Client: The surface this minibinder covers, on interferon-induced protein 44-like from Hemibagrus wyckioides, is a beta strand flanked by helices and loops.

Target: MGMELLEGGIKKEGIIQALEGHILDGYVFNPHTSIRKDDPKYKKEPTLCDKAHCLVCVLSAESVSRMEDNAYDKMKEVREQASLLGIPQVIVMTKVDKACELVSKDLKKIYYSKKIKEKVTECSNTVGIPLNAIYPVQNYSESIIQDPDTDMLILTALRDILNFANDYVEREMEKDD

Starting binder: MDDSDDDFDDLLEILQALAAYIESRSSDPSSSKKKTKRRVKVIFVVVGANGKPVEKRFEFFLN

Structure prediction before any mutation:
Amino acid sequence: MGMELLEGGIKKEGIIQALEGHILDGYVFNPHTSIRKDDPKYKKEPTLCDKAHCLVCVLSAESVSRMEDNAYDKMKEVREQASLLGIPQVIVMTKVDKACELVSKDLKKIYYSKKIKEKVTECSNTVGIPLNAIYPVQNYSESIIQDPDTDMLILTALRDILNFANDYVEREMEKDD
Amino acid sequence: MDDSDDDFDDLLEILQALAAYIESRSSDPSSSKKKTKRRVKVIFVVVGANGKPVEKRFEFFLN
Repeated sequence: MGMELLEGGIKKEGIIQALEGHILDGYVFNPHTSIRKDDPKYKKEPTLCDKAHCLVCVLSAESVSRMEDNAYDKMKEVREQASLLGIPQVIVMTKVDKACELVSKDLKKIYYSKKIKEKVTECSNTVGIPLNAIYPVQNYSESIIQDPDTDMLILTALRDILNFANDYVEREMEKDD
Repeated sequence: MDDSDDDFDDLLEILQALAAYIESRSSDPSSSKKKTKRRVKVIFVVVGANGKPVEKRFEFFLN
């Protein structure tokens, strides 16, 4: 099993092209320009394998109310393109322990935290994604190697992300029948 | 440590948990029959407190 990391600070147009499958592996994004259509890494007719199969937005619980309007506009455009392509969308909301004292003391309290519920609801309304597609997680502290409660939250999100991606691929394969 | 470093640390922790999960499953002797390997592509967009999104792309191979 392999996992490849592709990095780059990019414009929203570059993210949209990647969602559509036009950006082959190994392309290094330029934050000031879009990929040229004659670039060897640009695929003119992407296949299902080239497209994104799930879009995940990662943001901290404290950032939801503090994001700048232009960041929301960029995220909204990327999200709308994913919706048009039928690509499933998920939010991972990090640092929930920094947003709620009860959760900071006992992560199991996340299921009862009114403050976390308010943050999830605010995120859902602002971004336009259903509540059940928002996954609150806690970050590891530097001194702890393993925490089963933290692992459970992260693995639940990852399991669902991979299942959504697989379901998208299966739906798209059935359209060719 | 500034806010942008914290946002990258968040993504790195999620990816580390994913890598550990994948390793634990691949070391387990699954059934004698291998499923068709499926490649899924997940795009992560990390939004920092300063509002500058950073895109990371990952491919996963599912059994």

How do they meet?

Consultant: The binder's first strand pairs with target Cys54 to Val58, with its helix and second strand packing nearby. All structures and binding effects here are computed, not measured. Each trial edits the parent, the best binder so far.

Client: Is Glu59 to Asn with Phe61 to Leu an upgrade or a downgrade?

Consultant: A sideways move in predicted binding, so the parent stays. On the second strand, Asn59 replaces a like-charge encounter with target Asp25 with a hydrogen bond, to no evident benefit. Position 61 makes no steady contact either way.

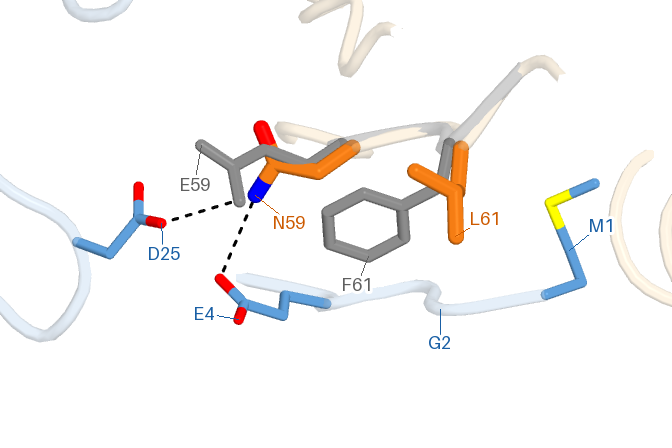
Glu59 to Asn and Phe61 to Leu near target Glu4 and Asp25, with old side chains gray, new ones orange and target residues blue. In every panel, a dashed line is a polar contact in that particular model; the discussion ignores those that don't recur across predictions.

Client: Which direction does binding take with Glu13 to Lys and Phe58 to Asp?

Consultant: No predicted change, and neither is kept. Helix residue 13 still packs against target Tyr140 but loses Asn139 and a hydrogen bond, apparently dispensable contacts. Position 58 never settles against the target.

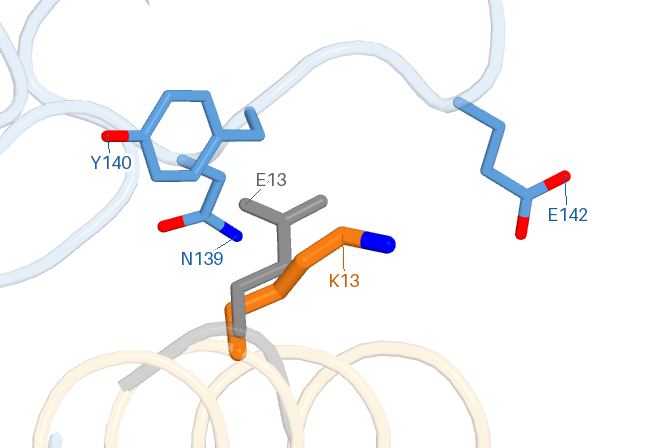
Glu13 to Lys near target Asn139, Tyr140 and Glu142.

Client: Would Val47 to Glu with Pro53 to Met make binding worse or better?

Consultant: Better, as modelled, and both carry forward. Glu47 gives up backbone pairing with target Val58 and trades Met67 for Tyr72. Pro53 had no steady contact, whereas Met53 reaches target Ile15, Lys74 and Met75. A flexible, greasy side chain plausibly suits that patch, though the edits share the credit.

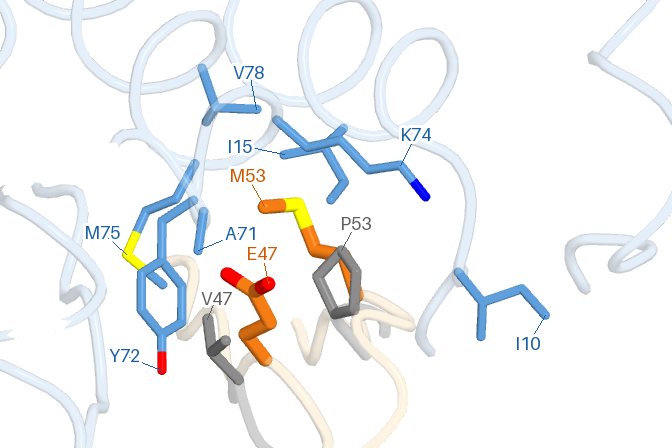
Val47 to Glu and Pro53 to Met near target Ile15, Tyr72, Lys74 and Met75.

Client: Is binding preserved with Val42 to Pro and Met53 to Glu?

Consultant: No, predicted binding falls sharply, and both are dropped. Val42 packed against target Cys54 and Ile161; now no reliable pose emerges. Proline probably disrupts the paired strand, while glutamate would bring charge into methionine's greasy patch.

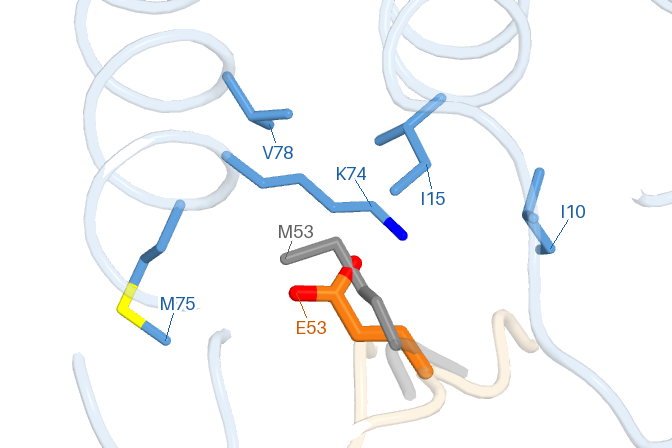
Met53 to Glu near target Ile15, Lys74 and Met75.

Client: How would Glu23 to Ser with Arg39 to Ile fare?

Consultant: Likely on par with the parent, which stays. Helix position 23 has no lasting contact, and strand position 39 only grazes target His53, before and after.

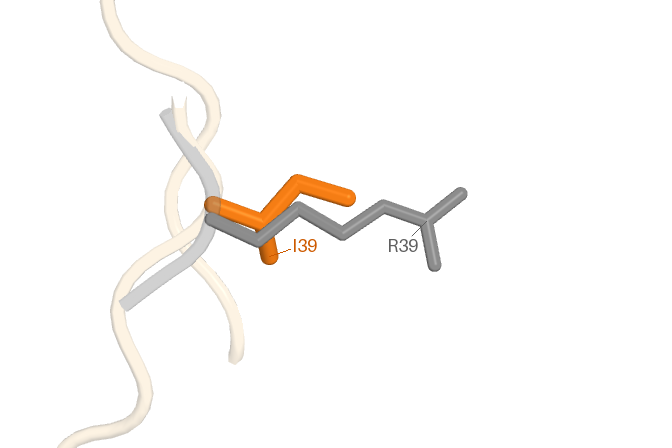
Arg39 to Ile, with no target residue close enough to draw.

Client: Do Val42 to Phe and Ile43 to Tyr push affinity up or down?

Consultant: Down, by prediction, so neither stays. Phe42 adds target Leu162 and Ala165 to its contacts, but Tyr43 loses Ala52 and the binder shifts. Two aromatic rings may be too bulky for this stretch of strand.

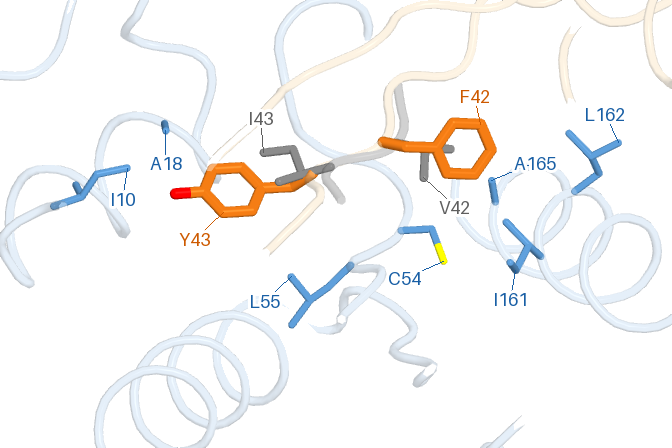
Ile43 to Tyr and Val42 to Phe near target Ala18, Leu55, Ile161 and Leu162.

Client: Is Ile14 to Gln with Ala49 to Pro an upgrade or a downgrade?

Consultant: A predicted upgrade, and the new parent. Helix residue Ile14 merely brushed target Thr94 and Val137. In a shifted pose, Gln14 packs against Thr94 and Lys95 and hydrogen-bonds to Asn139, so an amide seems to suit this polar spot. Position 49 stays clear of the target, though proline could contribute through shape.

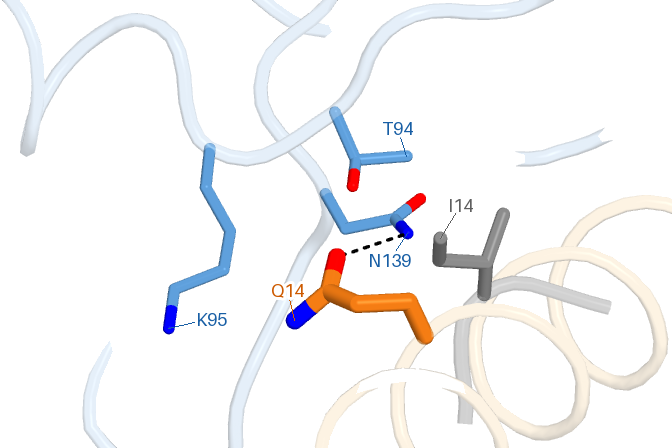
Ile14 to Gln near target Thr94, Lys95 and Asn139, with the old binder overlaid on the new pose.

Client: Which way does binding go with Ile22 to Val and Lys52 to Gly?

Consultant: Downward in the prediction, so the parent stands. Ile22 rested on target Leu158; the shorter valine only skims Leu155. Position 52 makes glancing contact either way. The binder moves and Gln14 loses contacts, perhaps because the helix has less support.

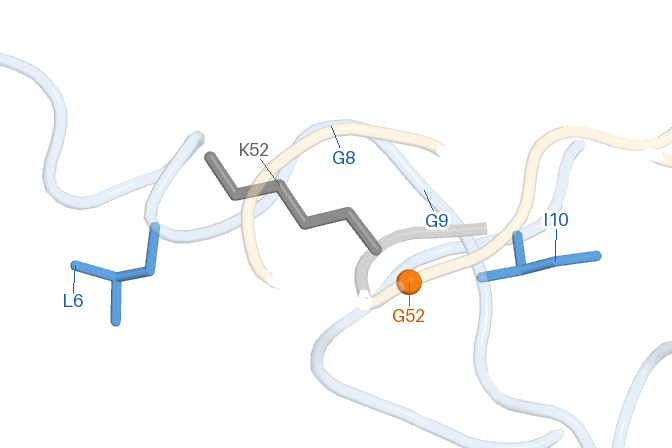
Lys52 to Gly near target Gly8, Gly9 and Ile10.

Client: Would Asp10 to Glu with Gly51 to Tyr be worse or better?

Consultant: Worse, as computed, and both are discarded. Glu10 keeps the charge but loses aspartate's salt bridge to target Lys95. In the loop, Tyr51 swaps a backbone hydrogen bond to target Lys74 for packing on Ile15 and Met75. The pose shifts, and binder Gln14 loses its bonds to Asn139.

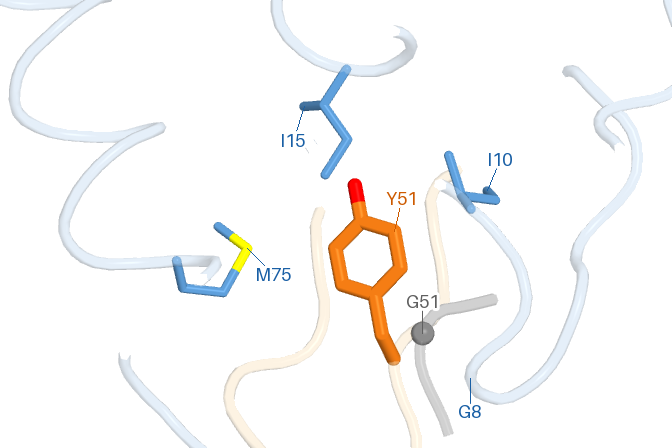
Gly51 to Tyr near target Ile15 and Met75, with the old binder overlaid on the new pose.

Client: Does binding survive Met53 to Ala with Phe60 to Asn?

Consultant: It is predicted to drop steeply, so neither is kept. Met53 paired with target Ile10 and packed against Lys12, Ile15, Lys74 and Met75; alanine retains only Ile15. Residue 60 leaves target Leu162 for a hydrogen bond to Asn166, probably poor compensation for the lost hydrophobic packing.

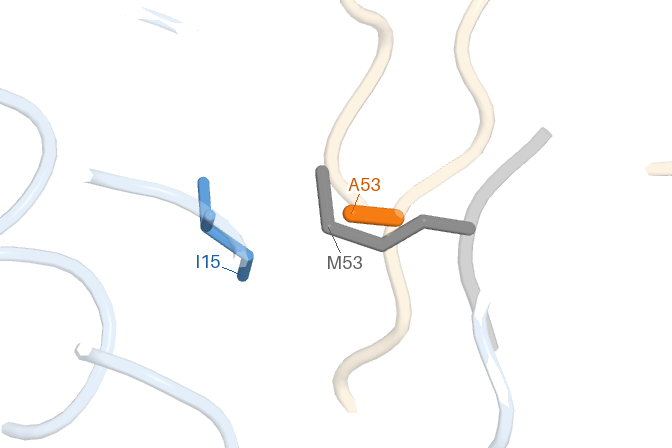
Met53 to Ala near target Ile15, with the old binder overlaid on the new pose.

Client: How would Leu18 to Ala with Lys52 to Glu compare?

Consultant: Likely worse than the parent, which remains. Leu18 reached from the helix to target Val58 and Asn139; Ala18 meets Leu155 instead as the binder shifts, perhaps being too short to hold its place. Residue 52 loses its faint touch on target Gly8.

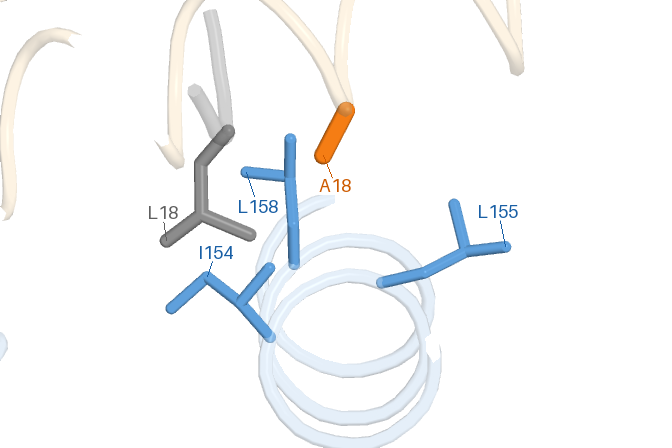
Leu18 to Ala near target Ile154, Leu155 and Leu158, with the old binder overlaid on the new pose.

Client: Do Arg39 to His and Val40 to Glu raise or lower affinity?

Consultant: They lower predicted affinity greatly, and both are dropped. No dependable pose remains. Arg39 was peripheral and tolerated isoleucine earlier, whereas Val40 packed against target His53 and Ala165. Burying a charge there is the likelier cause.

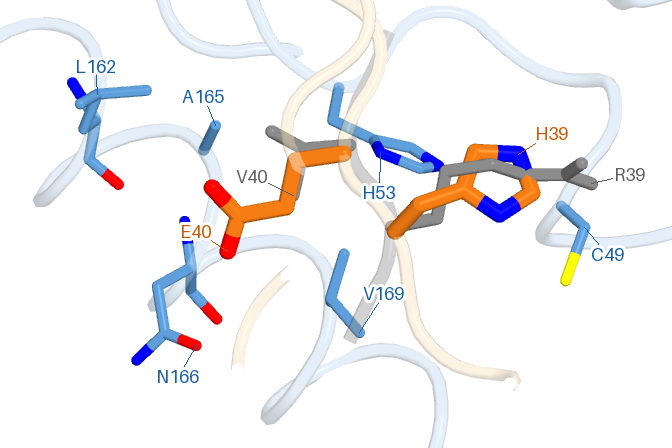
Val40 to Glu and Arg39 to His near target His53, Ala165 and Val169.

Client: Is Tyr21 to Asn with Phe60 to Val an upgrade or a downgrade?

Consultant: A predicted downgrade, so the parent holds. Tyr21 lay against target Tyr140, Ile154, Leu155 and Leu158 and hydrogen-bonded to Asp151; asparagine keeps none of this. Val60 still meets target Leu162, making the lost tyrosine the stronger suspect.

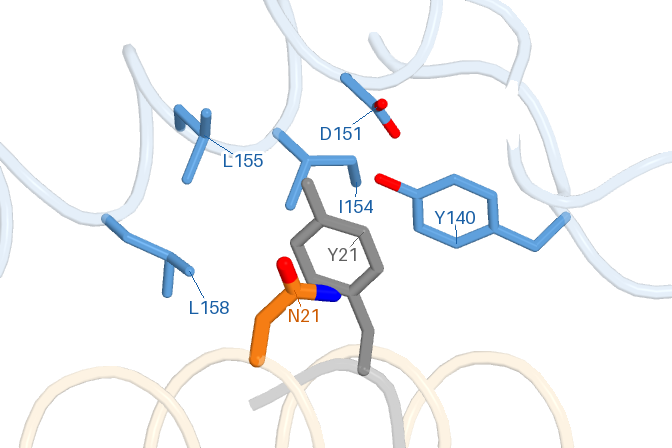
Tyr21 to Asn near target Tyr140, Asp151, Ile154, Leu155 and Leu158.

Client: What direction does binding take with Lys41 to Arg and Glu47 to Pro?

Consultant: Upward, as modelled, and both join the parent. Arg41 keeps lysine's salt bridge to target Asp25 and its backbone pairing, while the larger side chain also packs against Asp50 and Lys51. Pro47 retains target Tyr72 and Met75 despite losing hydrogen bonds. Binder Lys52 also gains target Gly9 and Ile10, so the gain may have several sources.

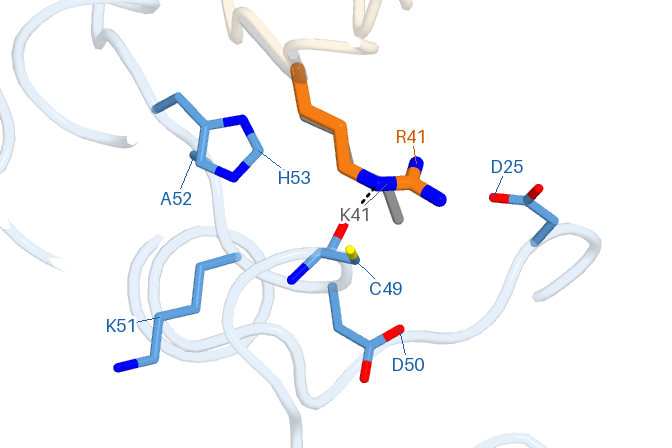
Lys41 to Arg near target Asp25, Asp50, Lys51 and His53.

Client: Would Ala19 to Gly with Ile43 to Leu hurt or help?

Consultant: They hurt predicted binding badly, and neither stays. Leu43 keeps the backbone pairing but loses target Ala18 and Ala52, suggesting that isoleucine's branching fits better. Position 19 makes no steady contact, but glycine may loosen the helix.

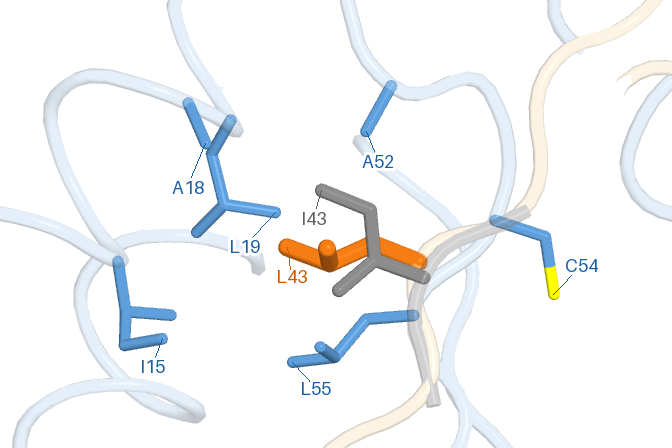
Ile43 to Leu near target Ala18, Leu19, Ala52 and Leu55.

Client: Is binding preserved with Asp10 to Asn and Val46 to Ala?

Consultant: No, predicted binding is reduced, and the parent stays. Neutral Asn10 escapes the like charge of target Glu62 but forfeits the Lys95 salt bridge, and the pose shifts. Ala46 still meets target Val58, with less side chain to bury.

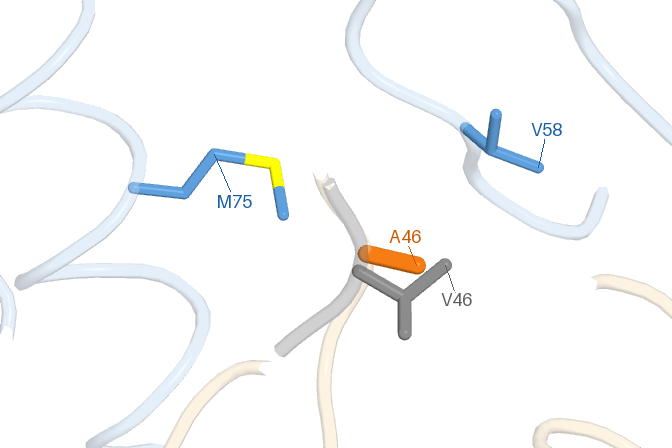
Val46 to Ala near target Val58 and Met75.

Client: How would Asp10 to Asn fare alongside Glu59 to Asn?

Consultant: Likely far worse than the parent, so both go. Asn59 bonds to target Asp25 and Glu4, but Asn10 again loses Lys95 and the binder moves. Asn59 seemed harmless in an earlier parent, which points toward position 10, though the contacts don't explain the size of the drop.

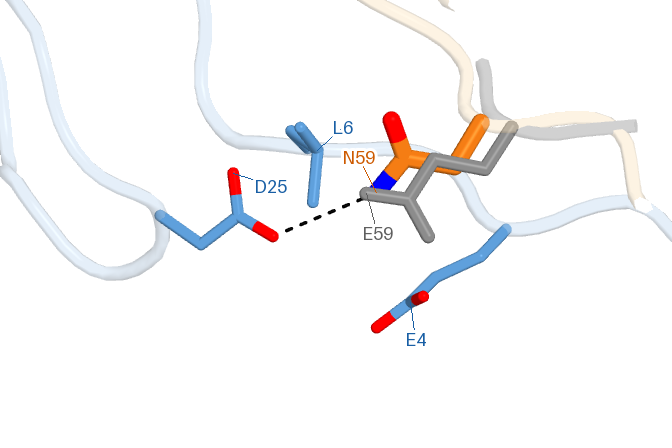
Glu59 to Asn near target Glu4, Leu6 and Asp25.

Client: Do Leu11 to Val and Lys52 to Glu push affinity up or down?

Consultant: Far down, by prediction, and neither is kept. Helix residue 11 moves from target Leu59 and Ser60 to Val58 and Thr94. Lys52 lay along target Gly8 to Lys11 and hydrogen-bonded to Pro31's backbone carbonyl. Glutamate cannot donate that bond and only grazes Lys11.

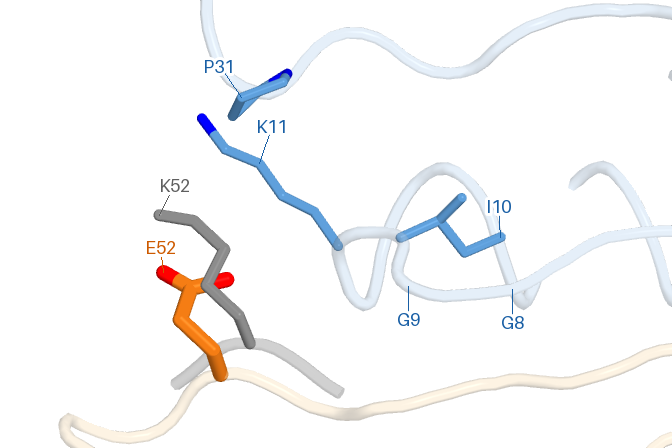
Lys52 to Glu near target Gly8, Ile10, Lys11 and Pro31.

Client: Which design comes out best?

Consultant: The one carrying Gln14, Arg41, Pro47, Pro49 and Met53, predicted to bind far better than the start: MDDSDDDFDDLLEQLQALAAYIESRSSDPSSSKKKTKRRVRVIFVVPGPNGKMVEKRFEFFLN

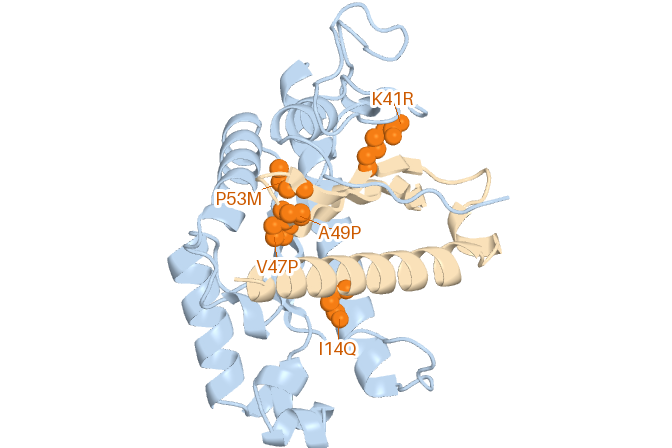
The final complex, target pale blue and binder pale orange, with side chains changed from the start as orange spheres.

Client: What does this target want from a binder?

Consultant: The predictions favor a strand paired with target Cys54 to Val58, carrying compact, branched hydrophobic residues at binder positions 40, 42, 43 and 46. Arg41 suits target Asp25, Met53 the patch around Met75, and Lys52 the loop near Gly9. On the helix, they favor Asp10 and Gln14 facing target Lys95 and Asn139, with Leu11, Leu18, Tyr21 and Ile22 supplying packing.

Since edits came in pairs, individual roles remain inferences. The predictions argue against proline or bulky rings mid-strand, charge in the greasy patches, trimming the packing side chains, and replacing Asp10.